# Varying a minibinder against a START-like domain protein

The starting design was a 71-residue minibinder directed at a START-like domain-containing protein from Bacteroidales.

Target sequence: MTKEKISHEYNLRTTISLTHMWQYFHTEDGLGTWFADKVISKNGIYEFFWGNTSQKAKILHKTQQFSVRFHWIDDEEETTYFQFKLERDDITNVVTLTITDFSYPDEREDTIQLWNTQLEKLRRTIGL

Starting design: MAELDPEEYEIVREIAERHNVSFEALLAFVREHQYPPREGPESEEERERERENLYIFVMFSVRRFPRLDEQ

Predicted complex (target, then binder):
């Protein structure tokens, strides 16, 4: 069984600019408000803490088009990643967040629910 | 060395069962990635936060483990 790419879109109605929203997805402080309890980064390696546990990911790509991609260092399948990509429609005041991840096909729903849980924390953090 | 409490064991067991991976392997991984065990009494709020953190950690980790019995 092979892990497959999963992409899921989240629409956030907000007047928050892309530049401000972007800080939540690539900075230590921003990610530490919702994705993890604490985030430390050095030389492209991010360490995400949940209580007294942690996991490390390396950054693969970060662009001026508000996209950042990580690979979990402990994942032996070297082609996997998770990615945040942001787009904003200024007419509708909707920011679309696309989360891409990899999971086994029979774990697709659990993976989506995990990201939904984490995104609920983001919504609370930014007041949505 | 502190041990996982019954509720924490259940979190790991349920995730291992749902994802068809070895409970023993996943449990060992959790123990190896916990930094100094916390001792003494904790508030219920702190216990709930600890359970939530463990769940998130395990869910982001479980996909690295091979599936049991794919025959």

The binder presented mainly its third helix, setting F60 among target F35, W50, W72, L114, W115 and Q118, and F57 along the target strand from T53 to Q55. A binder loop met the same region through Q34 and Y35, while R18, H19, R63 and R67 reached an acidic stretch of the target.

All structures and binding outcomes here came from evaluating computer-generated interfaces, and none was measured. Each variant was built from the current lead, the best design up to that point, and compared with it.

## 1. Q34N/F57N/R67Y

Binder Q34 touched target T53, F57 lay along target T53 to Q55, and R67 met target Y104 while forming salt bridges with D106 and E107. With all three replaced, predicted binding deteriorated sharply. No reliable pose emerged. Losing an aromatic surface and a positive charge together may have been costly, but no single substitution could be blamed.

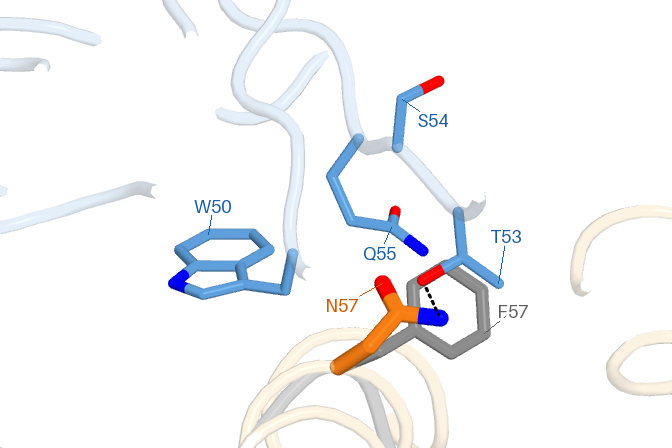
F57N beside target W50, T53, S54 and Q55, with the old side chain gray, the new one orange and target residues blue. In every panel, a dashed line is a polar contact in that particular model; the description keeps to bonds found in a majority of the models.

## 2. M59F

Binder M59, in helix 3, rested against target D110 and L114. What M59F did was reduce predicted binding. The complex could not be placed with confidence, so one can only infer that a rigid ring fitted this target helix less well than flexible methionine.

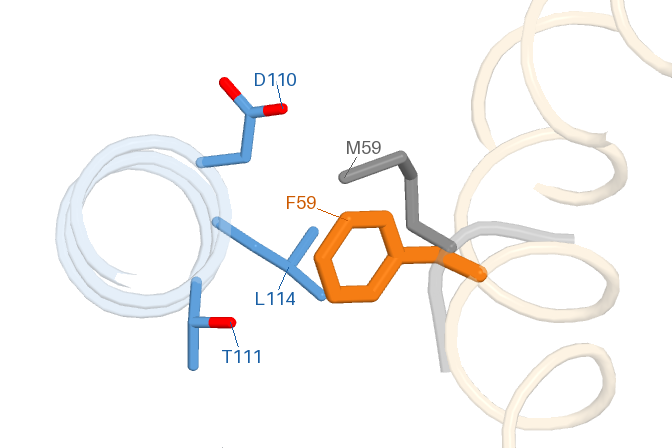
M59F with target D110, T111 and L114.

## 3. R67I

Binder R67, in the loop after helix 3, leaned on target Y104 and paired with D106 and E107. Modelled binding after R67I probably deteriorated. Isoleucine touched only target M1. Having no charge, it could not replace the salt bridges, which may explain the apparent loss.

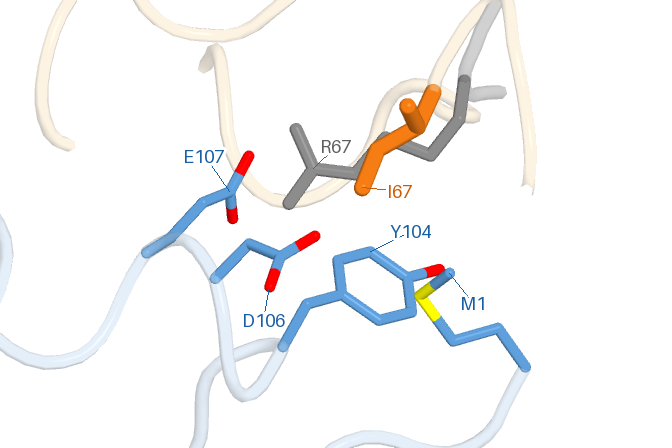
R67I with target M1, Y104, D106 and E107.

## 4. I56T

Binder I56, in helix 3, contacted target W50 and Q118. Given I56T, the binder was expected to bind more strongly, and this variant became the current lead. Threonine kept W50 but left Q118, and binder M59 lost touch with target D110. A smaller, more polar side chain may have sat more comfortably here, though the contacts did not explain the gain.

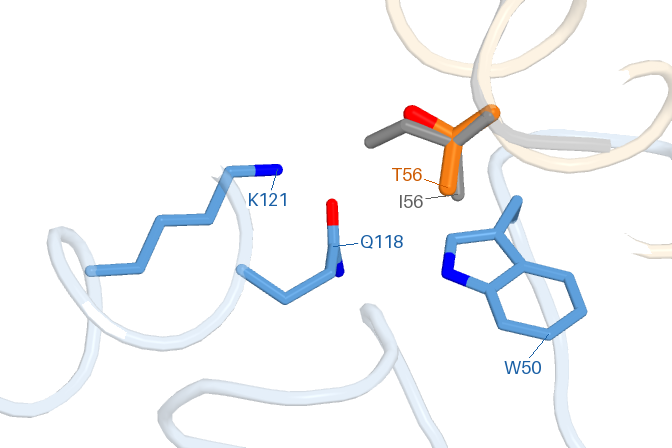
I56T with target W50, Q118 and K121.

## 5. R64K

In the current lead, binder R64 on helix 3 hydrogen-bonded to target Q55 and lay against W72 and D75. For R64K, computed binding deteriorated. Lysine kept the Q55 bond and the D75 contact but traded W72 for D74. Since the charge was conserved, the likely difference was arginine's flat guanidinium group, which sits well against aromatic rings.

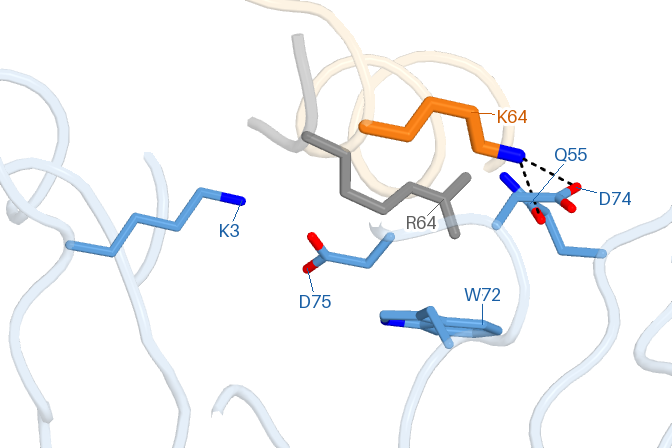
R64K with target Q55, W72, D74 and D75.

## 6. R63Q

Binder R63, late in helix 3, formed a salt bridge with target D101, touched S103, and hydrogen-bonded to T111 and, through its backbone, K3. R63Q boosted predicted binding and was carried forward.

Glutamine gave up the salt bridge but kept the K3 and T111 bonds. It nestled against target S103, Y104 and E107, adding hydrogen bonds to S103, E107 and the Y104 backbone. An amide can both donate and accept, and this network apparently outweighed the lost charge pair and binder H19's lost contact with target D110.

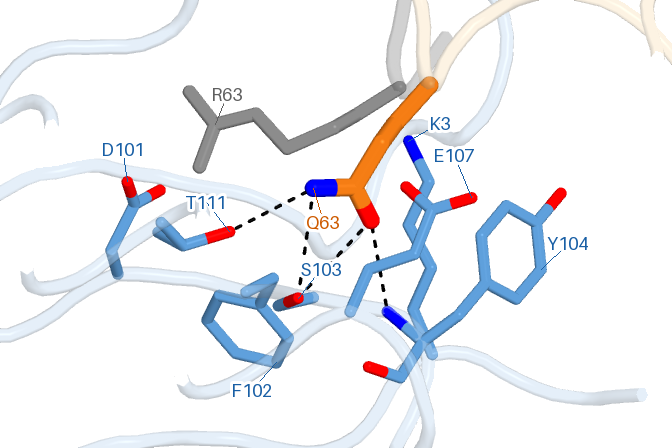
R63Q with target K3, D101, S103, Y104, E107 and T111.

## 7. F60V

Binder F60, midway along helix 3, filled the pocket of target F35, W50, W72, L114, W115 and Q118. Modelled binding after F60V deteriorated greatly. Valine reached only W50 and W72, presumably leaving much of this hydrophobic pocket empty. Binder H19 regained target D110, but H33 lost its backbone bond to target S54 and Q63 let go of target S103.

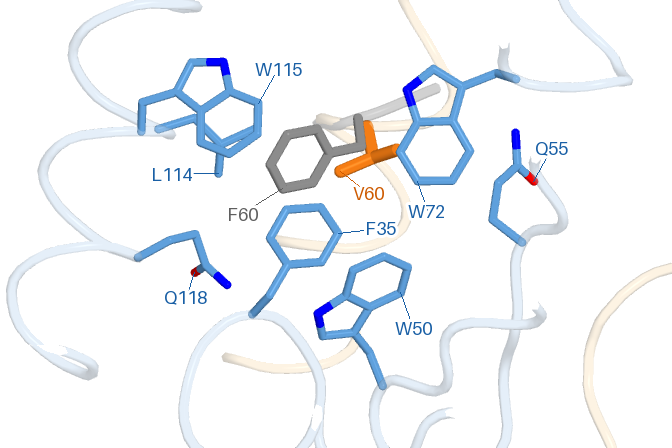
F60V with target F35, W50, W72, L114, W115 and Q118.

## 8. R38E

Binder R38, in a loop, only grazed target G51 and N52. With R38E, the binder was expected to bind about as strongly. Glutamate made no lasting contact with the target, so the charge reversal probably fell too far outside the interface to matter.

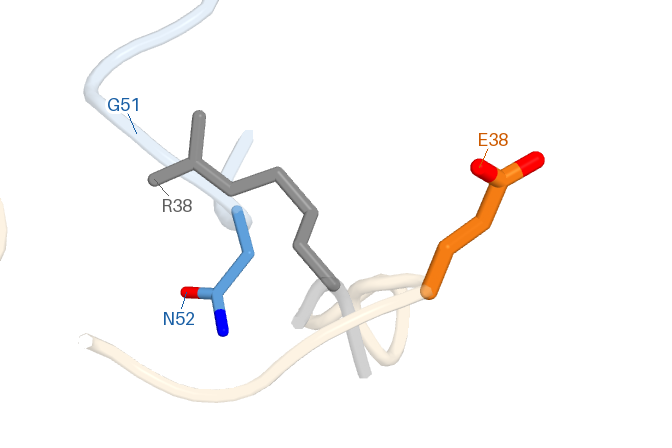
R38E near target G51 and N52.

## 9. F57T

Binder F57, in helix 3, now covered target W50, T53, S54 and Q55. For F57T, predicted binding deteriorated. Threonine still touched W50 and T53 and hydrogen-bonded to Q55, while binder S61 lost its own bond to Q55. The new polar contacts apparently could not replace the ring's broad coverage of the strand.

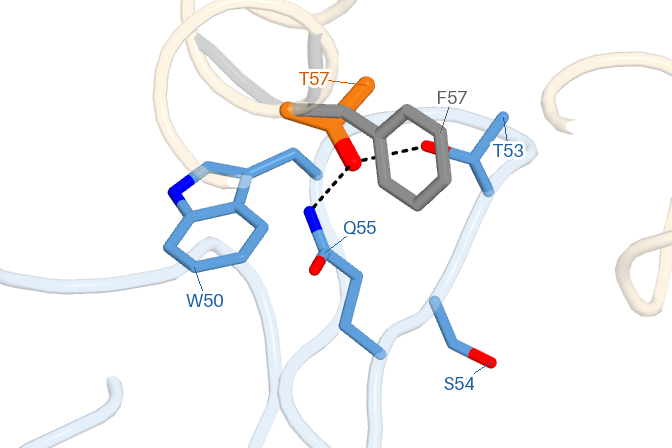
F57T with target W50, T53, S54 and Q55.

## 10. F57M

The same binder phenylalanine, spanning target W50 and T53 to Q55, was next changed to methionine. F57M left computed binding essentially as it was, so the current lead stood. Methionine lay against W50, T53 and Q55 and made a backbone hydrogen bond to Q55. A long, flexible nonpolar chain seemed able to do most of the ring's job.

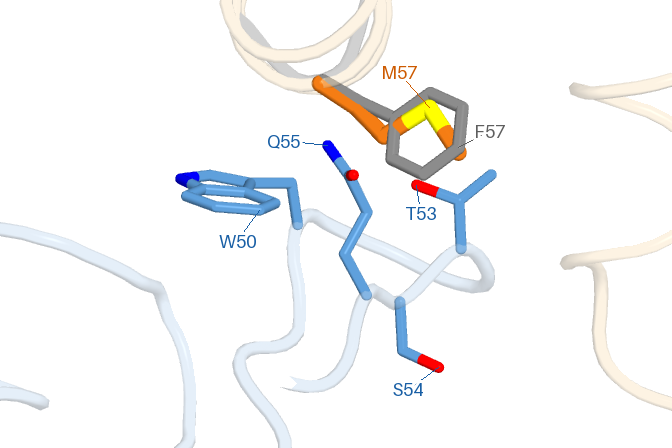
F57M with target W50, T53, S54 and Q55.

## 11. F60L

Binder F60, seated in the target's aromatic pocket, was changed to leucine. Modelled binding after F60L deteriorated greatly. Leucine touched only target W50 and L114, and binder R67 came away from target Y104, although Q34 picked up target N52. Together with valine, this suggested that the pocket needed the size and flat shape of a ring as well as hydrophobicity.

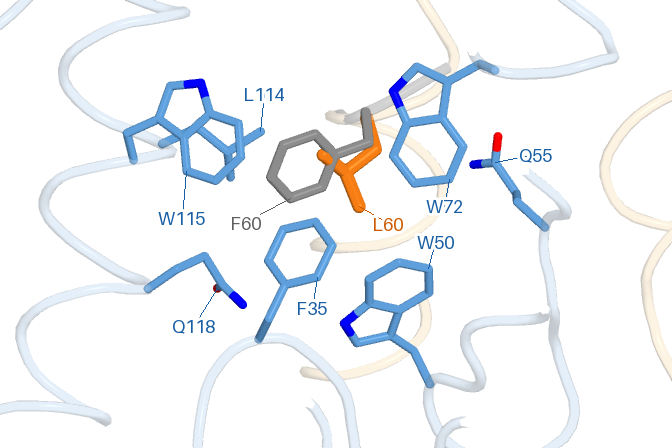
F60L with target F35, W50, W72, L114, W115 and Q118.

## 12. A2V

Binder A2, in the N-terminal loop, brushed target N52. With A2V, the binder was predicted to bind about as well. Valine's contact with N52 was equally faint, so the added bulk probably had little to press against.

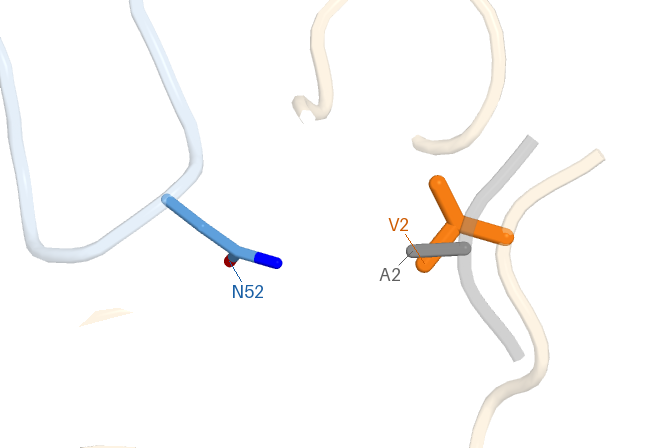
A2V near target N52.

## 13. Y35T

Binder Y35, in a loop, hydrogen-bonded to target E47 and S54, rested on F49 and S54, and paired backbone to backbone with N52. For Y35T, predicted binding persisted roughly unchanged. Threonine dropped E47, F49 and S54 but kept the backbone pairing and added a bond to the N52 backbone, while binder Q34 left target T53. The main chain may have mattered more here than the ring.

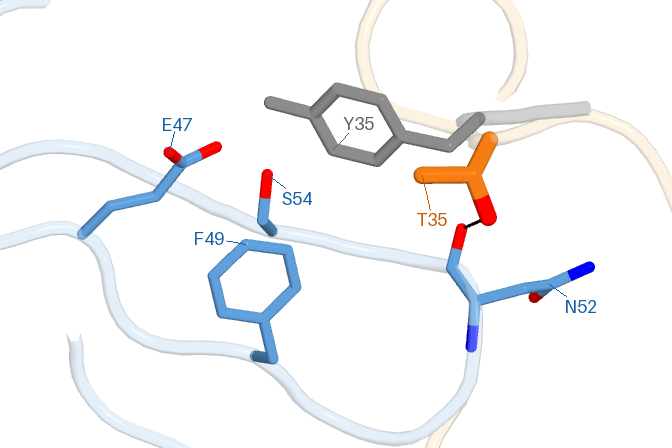
Y35T with target E47, F49, N52 and S54.

## 14. R38S/F60V/Q63W

Binder R38 skirted target G51 and N52, F60 occupied the aromatic pocket, and Q63 held the polar network around target S103, E107 and T111. Replacing all three reduced predicted binding severely, and no dependable pose was found. F60V alone had already caused a large predicted loss, so this variant revealed little about the other two substitutions.

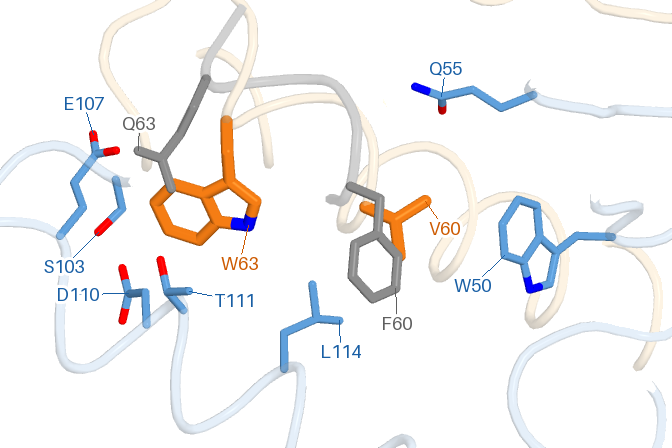
Q63W and F60V with target W50, Q55, S103, E107, T111 and L114.

## 15. R38K

Binder R38, at the fringe of target G51 and N52, was changed to lysine. Computed binding after R38K remained comparable. Like glutamate, lysine found no steady partner on the target, suggesting that this position was indifferent to the sign of its charge.

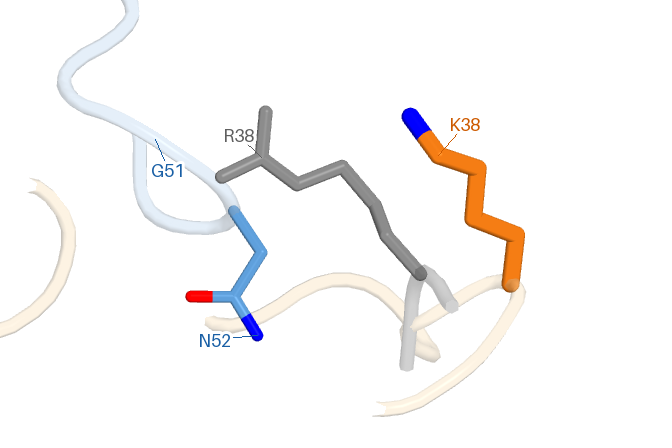
R38K near target G51 and N52.

## 16. Q34A/Y35H/N53S

Binder Q34 touched target T53, and Y35 engaged target E47, F49, N52 and S54. Binder N53, in helix 3, hydrogen-bonded to target D37 and contacted W50 and G51. With these three substitutions, the binder was expected to bind more strongly, and the variant became the current lead.

A34 only brushed the target. H35 lay against target F49, N52 and T53, keeping the N52 backbone pairing and the S54 bond, while S53 retained target D37 and W50. Binder H33 gained contact with target Q55 and P37 with target N52, though F60 lost target W72. Smaller side chains may have let the loop settle closer, but none could be credited individually.

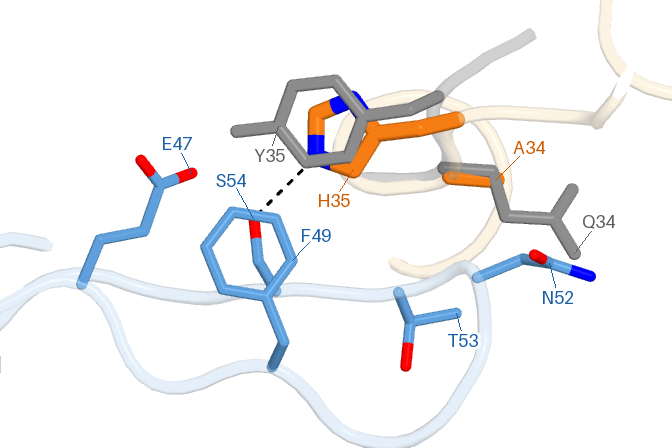
Y35H and Q34A with target E47, F49, N52, T53 and S54.

## 17. F57L

Binder F57 still stretched across target W50, T53, S54 and Q55. For F57L, predicted binding deteriorated. Leucine held W50 and Q55 but missed T53 and S54. Reach seemed to matter: phenylalanine and methionine lay against both T53 and Q55, whereas leucine and threonine each rested on only one.

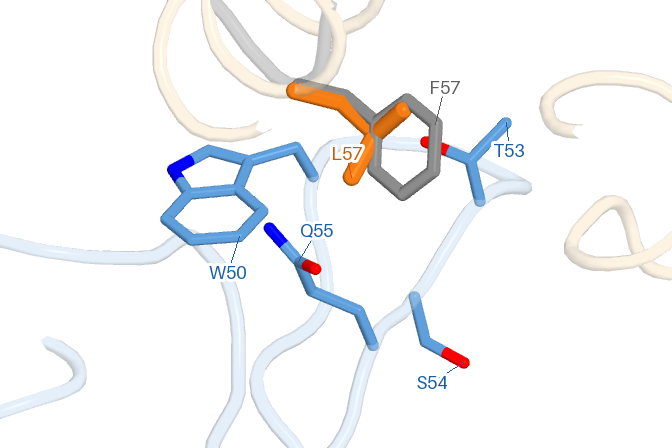
F57L with target W50, T53, S54 and Q55.

## The final design and what the target wants

The best design overall was variant 16, carrying Q34A/Y35H/N53S/I56T/R63Q. Its interface was modelled with confidence, and its predicted binding was far better than the starting design's.

Final design: MAELDPEEYEIVREIAERHNVSFEALLAFVREHAHPPREGPESEEERERERESLYTFVMFSVQRFPRLDEQ

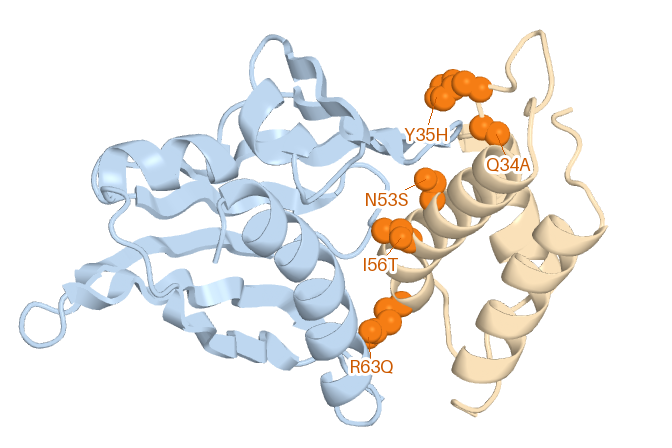
The whole final complex, with the target pale blue, the binder pale orange and side chains that differ from the start as orange spheres.

The predictions favored an interface carried by binder helix 3. Position 60 needed phenylalanine's ring among target F35, W50, L114 and W115, and position 57 needed a far-reaching nonpolar side chain, phenylalanine or methionine, along the target strand. Beside them, threonine was preferred to isoleucine at 56, and methionine to phenylalanine at 59.

On the polar side, the predictions favored glutamine at binder position 63, bonding to target S103, Y104, E107 and T111. They also favored arginine at 64 against target W72, and probably at 67 beside target D106 and E107. The binder loop did best with A34 and H35, tested only together with S53, and its backbone pairing with target N52 seemed worth preserving. Binder positions 2 and 38 tolerated the single substitutions tried.

The changes to avoid, by these predictions, were smaller aliphatic residues at binder position 60 above all, then threonine or leucine at 57, a ring at 59, lysine at 64 and, less certainly, removing the charge at 67.